Designing a Minibinder Against a Plant Glutathione Peroxidase

A site built mostly from loops poses a mixed chemical problem. Oily side chains lie beside charges and exposed backbone groups, so a binder must cover the nonpolar surface without stranding polar groups that would otherwise bond to water. Our target, a flowering plant glutathione peroxidase, presents such a site, and our binder is a helical protein of 79 residues.

Target sequence: MQDIEGNDVSLSQFTGKVLLIVNVASKCGLTHGNYKELNILYAKYKAKGFEILAFPCNQFGSQEPGTDAEIKETVCTTFKAEFPVFGKIEVNGNNAAPLYKFLKEQKGGLFGDSIKWNFAKFLVDKQGNVVDRYAPTTSPLEIEKDIEKLLASA

Starting binder: SPPLKFFLTGLYIYDKAEKALKKYRKKYPRKAIYIALKALKKVMEAIAKEFAKRFPDEILLENFEKMIEDIDKLAKKYQ

Backbone model:
Amino acid sequence: MQDIEGNDVSLSQFTGKVLLIVNVASKCGLTHGNYKELNILYAKYKAKGFEILAFPCNQFGSQEPGTDAEIKETVCTTFKAEFPVFGKIEVNGNNAAPLYKFLKEQKGGLFGDSIKWNFAKFLVDKQGNVVDRYAPTTSPLEIEKDIEKLLASA
Amino acid sequence: SPPLKFFLTGLYIYDKAEKALKKYRKKYPRKAIYIALKALKKVMEAIAKEFAKRFPDEILLENFEKMIEDIDKLAKKYQ
Repeated sequence: MQDIEGNDVSLSQFTGKVLLIVNVASKCGLTHGNYKELNILYAKYKAKGFEILAFPCNQFGSQEPGTDAEIKETVCTTFKAEFPVFGKIEVNGNNAAPLYKFLKEQKGGLFGDSIKWNFAKFLVDKQGNVVDRYAPTTSPLEIEKDIEKLLASA
Repeated sequence: SPPLKFFLTGLYIYDKAEKALKKYRKKYPRKAIYIALKALKKVMEAIAKEFAKRFPDEILLENFEKMIEDIDKLAKKYQ
């Protein structure tokens, strides 16, 4: 898996943390609200062992068209994200990133496991279990109670 | 944007129905679940038809059609 600068990154560095994994896009009507609320969650819970992993994806309405460098610039300057934003990936189809194949296998929906739009979310506990999946229509702050529960558990 | 807001309302209905079915599918007879899925399919088809009438957005319409297909596949398992 690669960060937005193209460096290989092992998920093992996030072992022991509660993770919120989100597919993101810069040109979506959901973008500003999601980044704002993700920043709120990150500021509040980072020091308590919470991490947000954001994966740019162009598969939904072509709303993340830029290069990784352009995306990094926008994320840093416009959305001011301080959580990790990775290099652009696919989340559905034969070329889906291995992480997303795993997440979907662990928390598929009753109707199927495909990602439906930008800003779908997966919640991972401190032991690496995928404990929940949230639709794009679920705002980051709506997930806060679930994050607190996982952070409070040993 | 109006097409996205309309689509997200449809996705919200789809997600809520999925969560309800996940919670209740083992508590009710298979036939009742089948009837509920057929009804949901009709609701989603009506929403997609209204979307297509109002908006020339093929990408969002295709996403509606995938949701309907997912519902139909599950319904066949309960038939």

All structures and binding effects here are computational estimates that only experiments could confirm.

In the starting model, the binder's first helix runs past the target's Leu110, Phe111, Lys116 and Trp117 and the loop from Ala135 to Thr137. Its second helix reaches Phe111, while its third touches both Phe111 and Trp117. Mutations are always in the binder, and each design is built on the running best, initially this starting sequence.

We begin with Leu8Gln, Lys19Pro and Asp70Glu, a variant predicted to bind more weakly than the running best. Gln8 keeps the leucine's contact with target Leu30 but trades Thr137 for Gly29, and Pro19 loses a marginal touch on target Thr138. Glu70 retains the salt bridge to target Lys116 and adds a hydrogen bond to Ser114. Proline lacks the amide hydrogen a helix needs and may disturb the first helix, though the three effects cannot be separated.

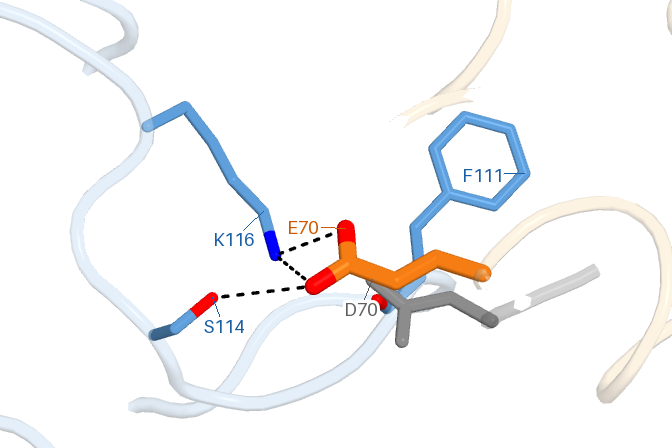
Asp70Glu beside target Phe111, Ser114 and Lys116, with the old side chain gray, the new one orange and target residues blue. These views use one predicted model apiece and draw its polar contacts as dashes; some don't hold up in repeat predictions, and the text doesn't count them.

Together, Leu11Met, Tyr14His and Glu18Lys leave the predicted hold on the target much looser, with no reliable bound arrangement. The original Leu11 rests against target Lys116 and Pro136, Tyr14 against Phe111 and Lys116, and Glu18 hydrogen bonds to the backbone of target Leu110 and Phe111. Lysine cannot accept such bonds as a carboxylate does, which is one possible cause among several.

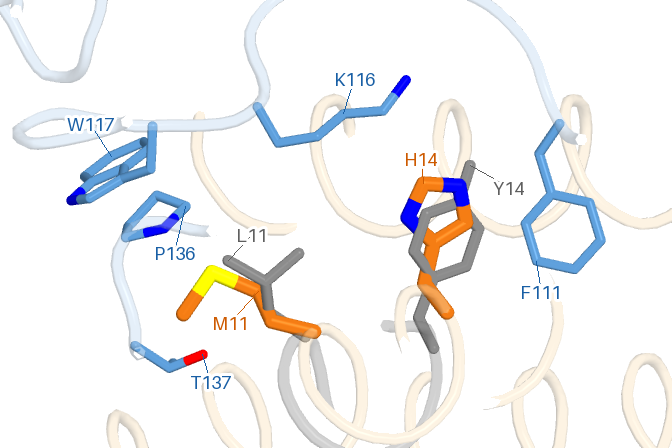
Leu11Met and Tyr14His laid onto the earlier design's pose, near target Phe111, Lys116, Trp117, Pro136 and Thr137.

Modelling Asp15Glu suggests poorer binding. Both acids lie against target Ala135, so the contacts do not explain the loss. With the charge unchanged, the extra methylene may simply fit less well beside this loop.

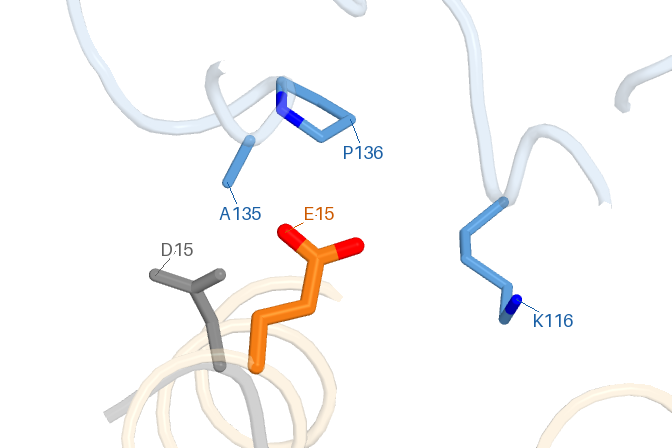
Asp15Glu with target Lys116, Ala135 and Pro136.

Tyr12Met is likely to be about neutral for binding. Either side chain only grazes target Thr137, so the ring and its hydroxyl probably contribute little here. Tyrosine stays.

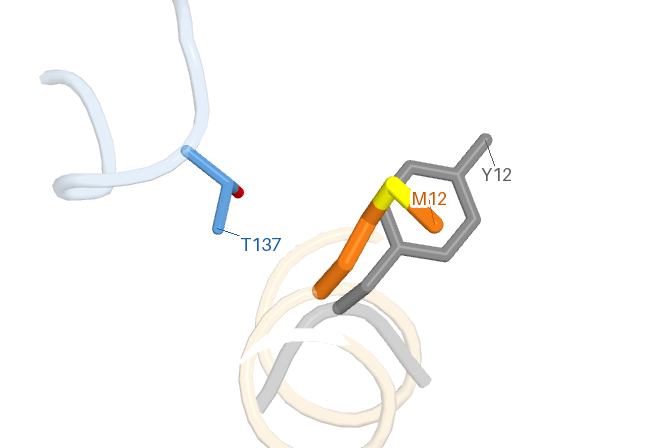
Tyr12Met next to target Thr137.

In silico, Leu11Glu should lower affinity. Leucine's contacts with target Lys116 and Pro136 give way to a complex that cannot be placed with confidence. An acid near a lysine may look attractive, but leucine touches that residue through nonpolar packing, and a carboxylate in its place probably pays heavily for shedding water.

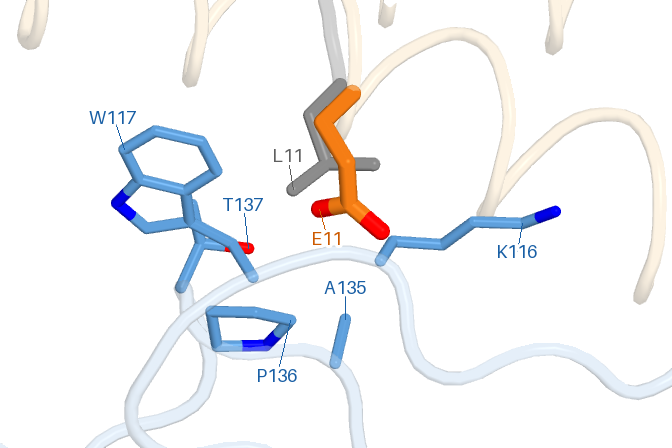
Leu11Glu among target Lys116, Trp117, Ala135, Pro136 and Thr137.

The variant with Leu11Ile, Tyr12His and Tyr14Phe is a weaker predicted binder than the running best. Phe14 preserves the tyrosine's contacts with target Phe111 and Lys116, and His12 still just brushes Thr137. Ile11, however, loses target Pro136 and only skims Lys116 and Trp117. Branching closer to the backbone may spoil the fit, although this mutation is not tested alone.

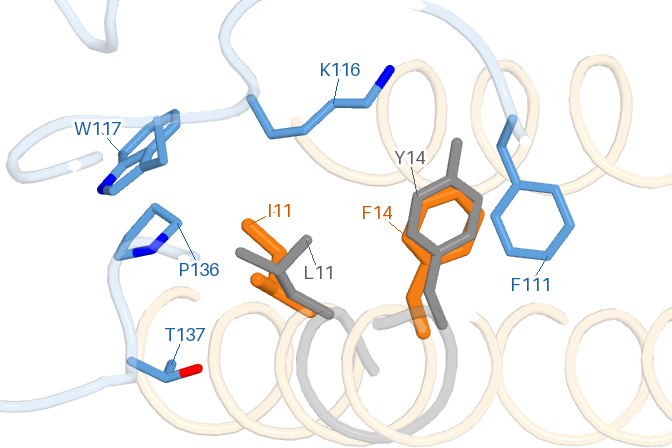
Leu11Ile and Tyr14Phe with target Phe111, Lys116, Trp117, Pro136 and Thr137.

Tyr14Trp, Glu18Leu and Asp70Ile leave the modelled hold far looser, and no dependable complex emerges. All three original residues touch target Phe111, so greasier replacements might seem suitable. Yet Leu18 cannot hydrogen bond to the loop backbone, Ile70 cannot pair with target Lys116, and Trp14 needs more room. Any of these could contribute.

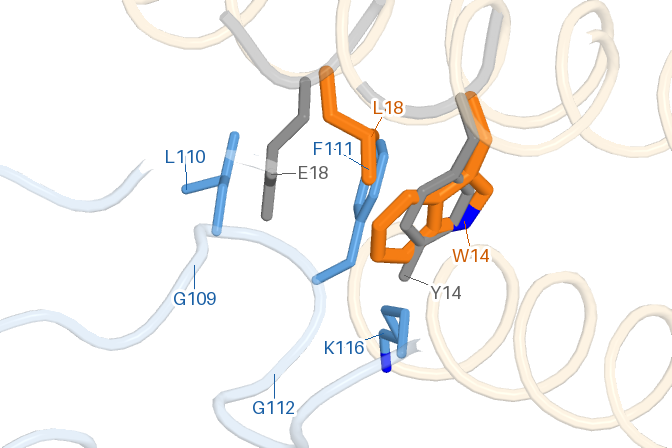
Glu18Leu and Tyr14Trp laid onto the earlier design's pose, beside target Gly109 to Gly112 and Lys116.

Modelling Phe7Tyr, Asp70Ser and Leu74Ile suggests essentially unchanged binding. Tyr7 keeps the ring against target Trp117 and adds a hydrogen bond to the Lys116 backbone. Ser70 still touches target Phe111 but gives up the salt bridge, while Ile74 covers target Leu110 and Phe111 as leucine does. Gains and losses may cancel, or the bridge may be worth little. None of these mutations is kept.

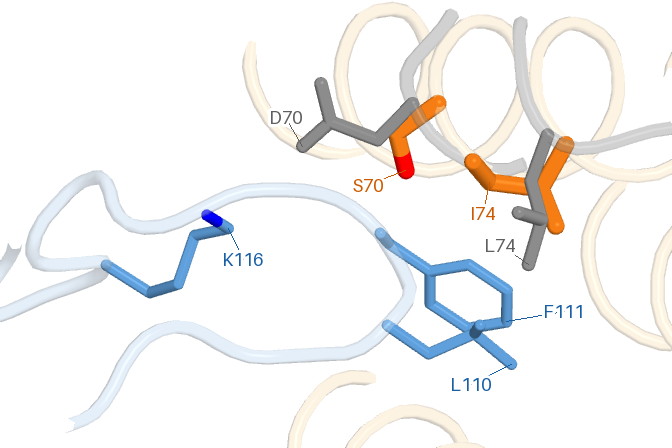
Leu74Ile and Asp70Ser with target Leu110, Phe111 and Lys116.

Leu11Trp is likely to be strongly detrimental to binding. Where leucine fits against target Lys116 and Pro136, tryptophan yields no trustworthy placement of the binder. The indole is probably too large. Taken with the glutamate and isoleucine variants, this suggests that position 11 selects for shape as well as nonpolar character.

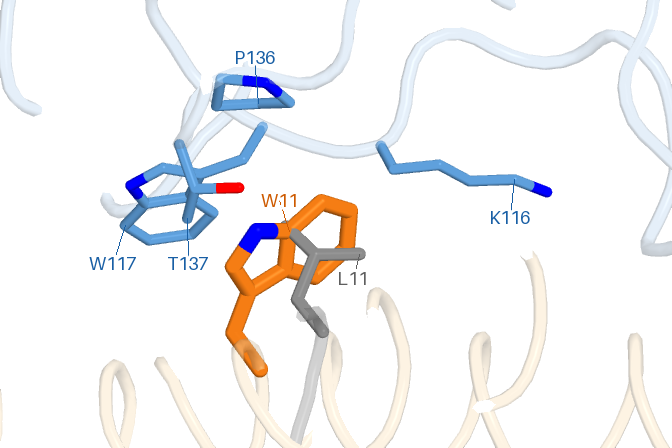
Leu11Trp among target Lys116, Trp117, Pro136 and Thr137.

In silico, Ile59Pro should raise affinity, and it becomes the running best. Isoleucine in the third helix touches target Gly61, whereas proline makes no lasting contact. Elsewhere, binder Leu8 and Leu11 now meet target Trp117, and Asp15 hydrogen bonds to the backbone of target Thr137, while some contacts with target Gly109, Lys116 and Pro136 lapse. Proline restricts the backbone, so it may act indirectly by changing how the helices sit.

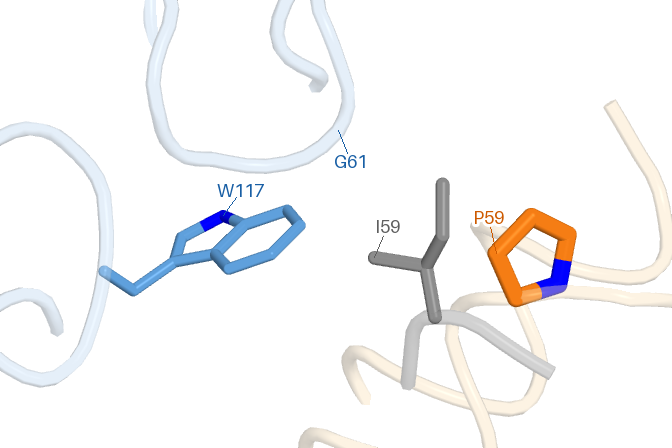
Ile59Pro with target Gly61 and Trp117.

The Phe7Asn, Leu8Glu and Glu18Arg variant is predicted to bind far more weakly than the running best, and its position on the target is unresolved. Two nonpolar side chains that cover target Trp117 become polar, and the acid bonded to the target Leu110 backbone becomes a base. Both parts of the interface plausibly suffer, in unknown proportions.

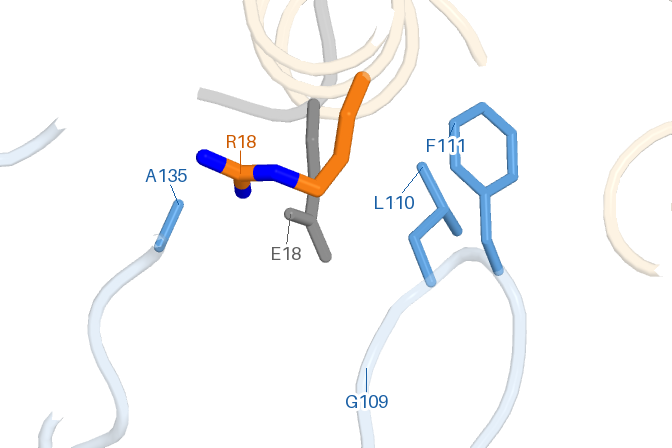
Glu18Arg beside target Gly109, Leu110, Phe111 and Ala135.

Leu8Tyr, Tyr14His and Ile71Val leave the predicted hold tighter, and all three are carried forward. Tyr8 keeps the leucine's contact with target Trp117 and reaches Gly29, hydrogen bonding to its backbone. His14 touches target Lys116 as well as Phe111, and Val71 remains on Phe111. Binder Lys22 also gains a salt bridge to target Asp132, and binder Lys66 no longer sits close to the like charge of target Lys116. The credit belongs to the set, though we learn that His14, present in an earlier losing combination, can be accommodated.

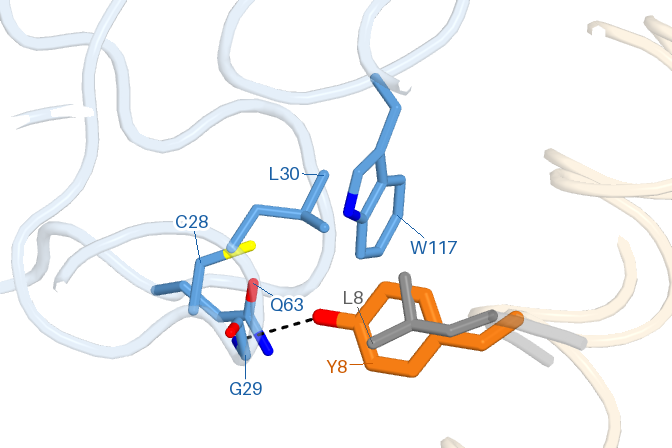
Leu8Tyr with target Cys28, Gly29, Leu30, Gln63 and Trp117.

Modelling Tyr8Leu, His14Phe and Ala32Lys suggests little change in binding, so the running best stands. Leu8 lies against target Gly29 and Leu30, without the tyrosine's hydrogen bond or Trp117 contact. Phe14 touches the same target residues as histidine, and position 32 in the second helix stays off the interface. This cautions us against attributing the previous gain to Tyr8's hydrogen bond alone.

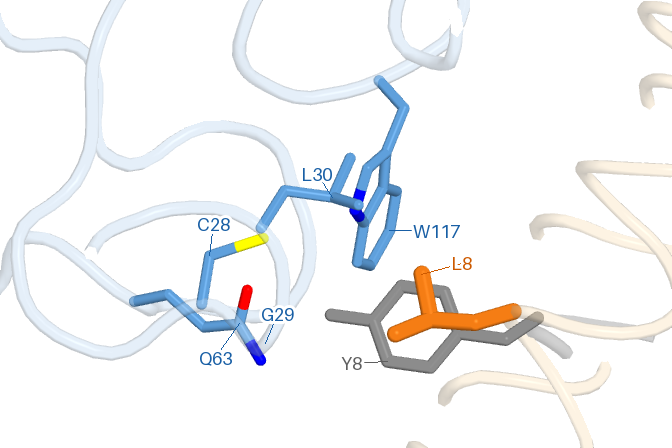
Tyr8Leu near target Cys28, Gly29, Leu30, Gln63 and Trp117.

Asp15Glu, tried on this newer background, is likely to be strongly detrimental to binding. Like aspartate, glutamate touches target Ala135 and hydrogen bonds to both the backbone and side chain of Thr137. But binder Tyr12 loses target Thr137, Lys19 loses its salt bridge to target Glu142, and Leu21 leaves target Leu110. The longer acid may preserve its own bonds by displacing the helix, consistent with its earlier poor showing.

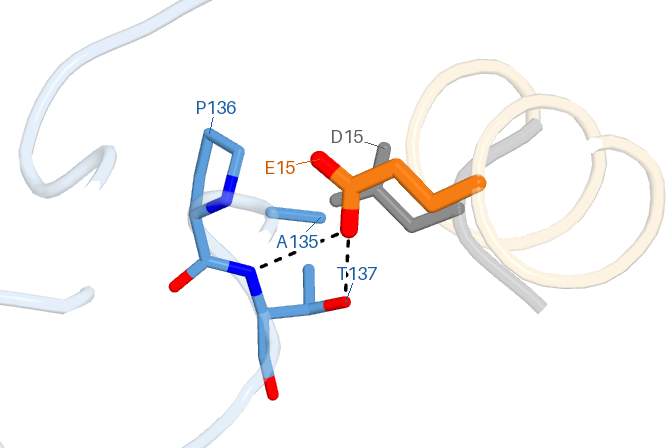
Asp15Glu against target Ala135, Pro136 and Thr137.

In silico, Leu37Ile should not appreciably alter affinity. Leucine reaches target Phe111 from the second helix, while isoleucine makes no steady contact. With several other binder residues around that ring, this one seems dispensable. Leucine is retained.

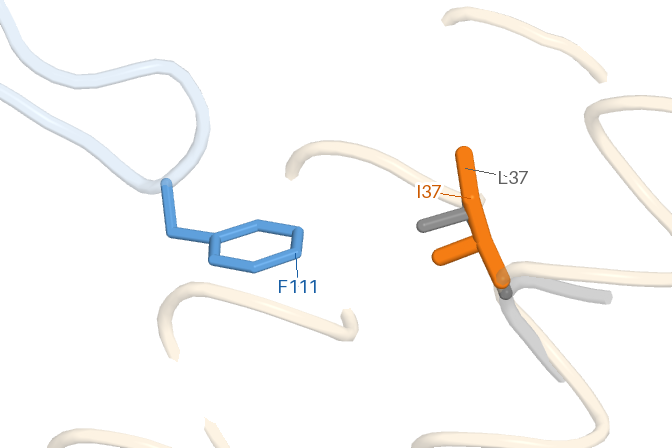
Leu37Ile near target Phe111.

The Phe7Leu, Leu11Trp and Val71Ile variant is a much weaker predicted binder than the running best, with no credible docked structure. Before mutation, Phe7 and Leu11 lie on target Trp117, Leu11 also touches Thr137, and Val71 meets Phe111. Leu11Trp is the chief suspect, since it causes a similar collapse alone, so we learn little about its companions.

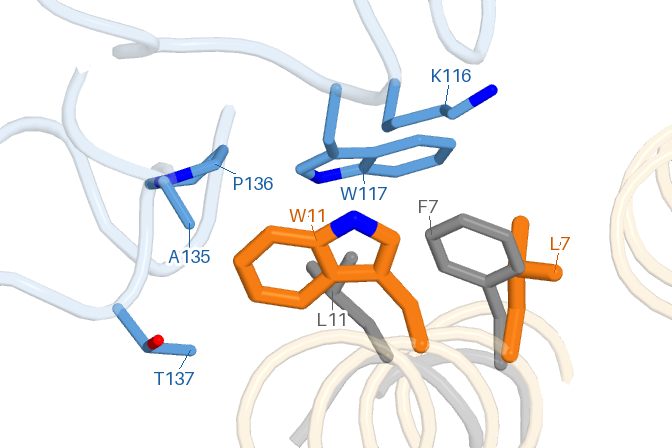
Leu11Trp and Phe7Leu with target Lys116, Trp117, Ala135, Pro136 and Thr137.

Asp70Val leaves the computed hold far looser. Valine still touches target Phe111 but loses the packing and salt bridge with Lys116. That lysine instead engages binder Leu11, His14 and Asp15, while binder Leu37 and Leu40 come off Phe111. Because serine is tolerated here in an earlier combination, the missing charge may not be the whole explanation. A nonpolar, beta-branched residue may suit this spot poorly, which also fits the design containing Ile70.

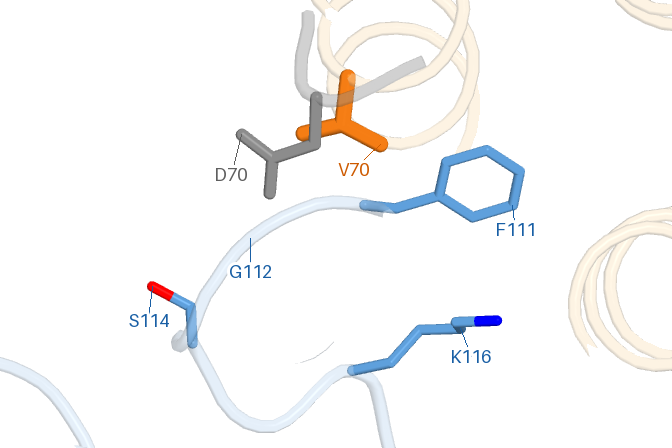
Asp70Val with target Phe111, Gly112, Ser114 and Lys116.

Modelling Leu60Ala, Val71Ile and Leu74Ala suggests better binding, and all three are kept. Ala60 only grazes target Trp117, where leucine packs against it. Ala74 gives up target Leu110 but keeps Phe111, as does the restored Ile71. Meanwhile binder Tyr8 gains a hydrogen bond to target Trp117, Asn63 settles against that ring, and Ala17 reaches target Phe111. Trimming the third helix may let its neighbours approach more closely, though no mutation is isolated.

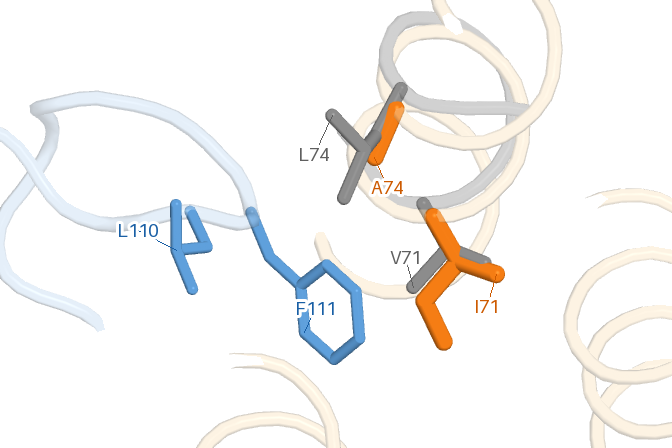
Leu74Ala and Val71Ile beside target Leu110 and Phe111.

This design is the overall best, predicted to bind far better than the start and with a confidently modelled interface. Its net mutations are Leu8Tyr, Tyr14His, Ile59Pro, Leu60Ala and Leu74Ala.

Final binder: SPPLKFFYTGLYIHDKAEKALKKYRKKYPRKAIYIALKALKKVMEAIAKEFAKRFPDEPALENFEKMIEDIDKAAKKYQ

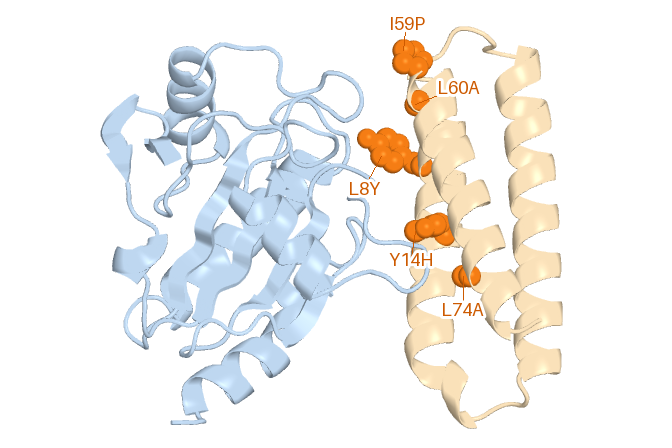
The whole final complex, with the target pale blue, the binder pale orange and side chains that differ from the start as orange spheres.

What, then, does this target want? The predictions favor enclosing its two exposed rings. Target Trp117 is covered by an aromatic residue at binder position 7, tyrosine or leucine at 8, and leucine at 11, which outperforms every alternative tried. Target Phe111 is surrounded by a modest ring at binder position 14 and aliphatic side chains at 17, 21, 37, 40, 71 and 74. More bulk is not required everywhere, since the best design has proline at 59 and alanine at 60 and 74.

Around these rings, the predictions favor well-placed acids: the short Asp15 at target Thr137, Asp70 beside target Lys116, and Glu18 at the backbone of target Leu110 and Phe111, although Glu18 is only ever replaced alongside other mutations. Binder Lys19 and Lys22 add salt bridges to target Glu142 and Asp132, of untested individual value. The clearest things to avoid are a bulky or acidic residue at 11, a longer acid at 15 and valine at 70. Combined mutations also warn, less firmly, against losing the acid at 18 or placing small or charged polar side chains at 7 and 8.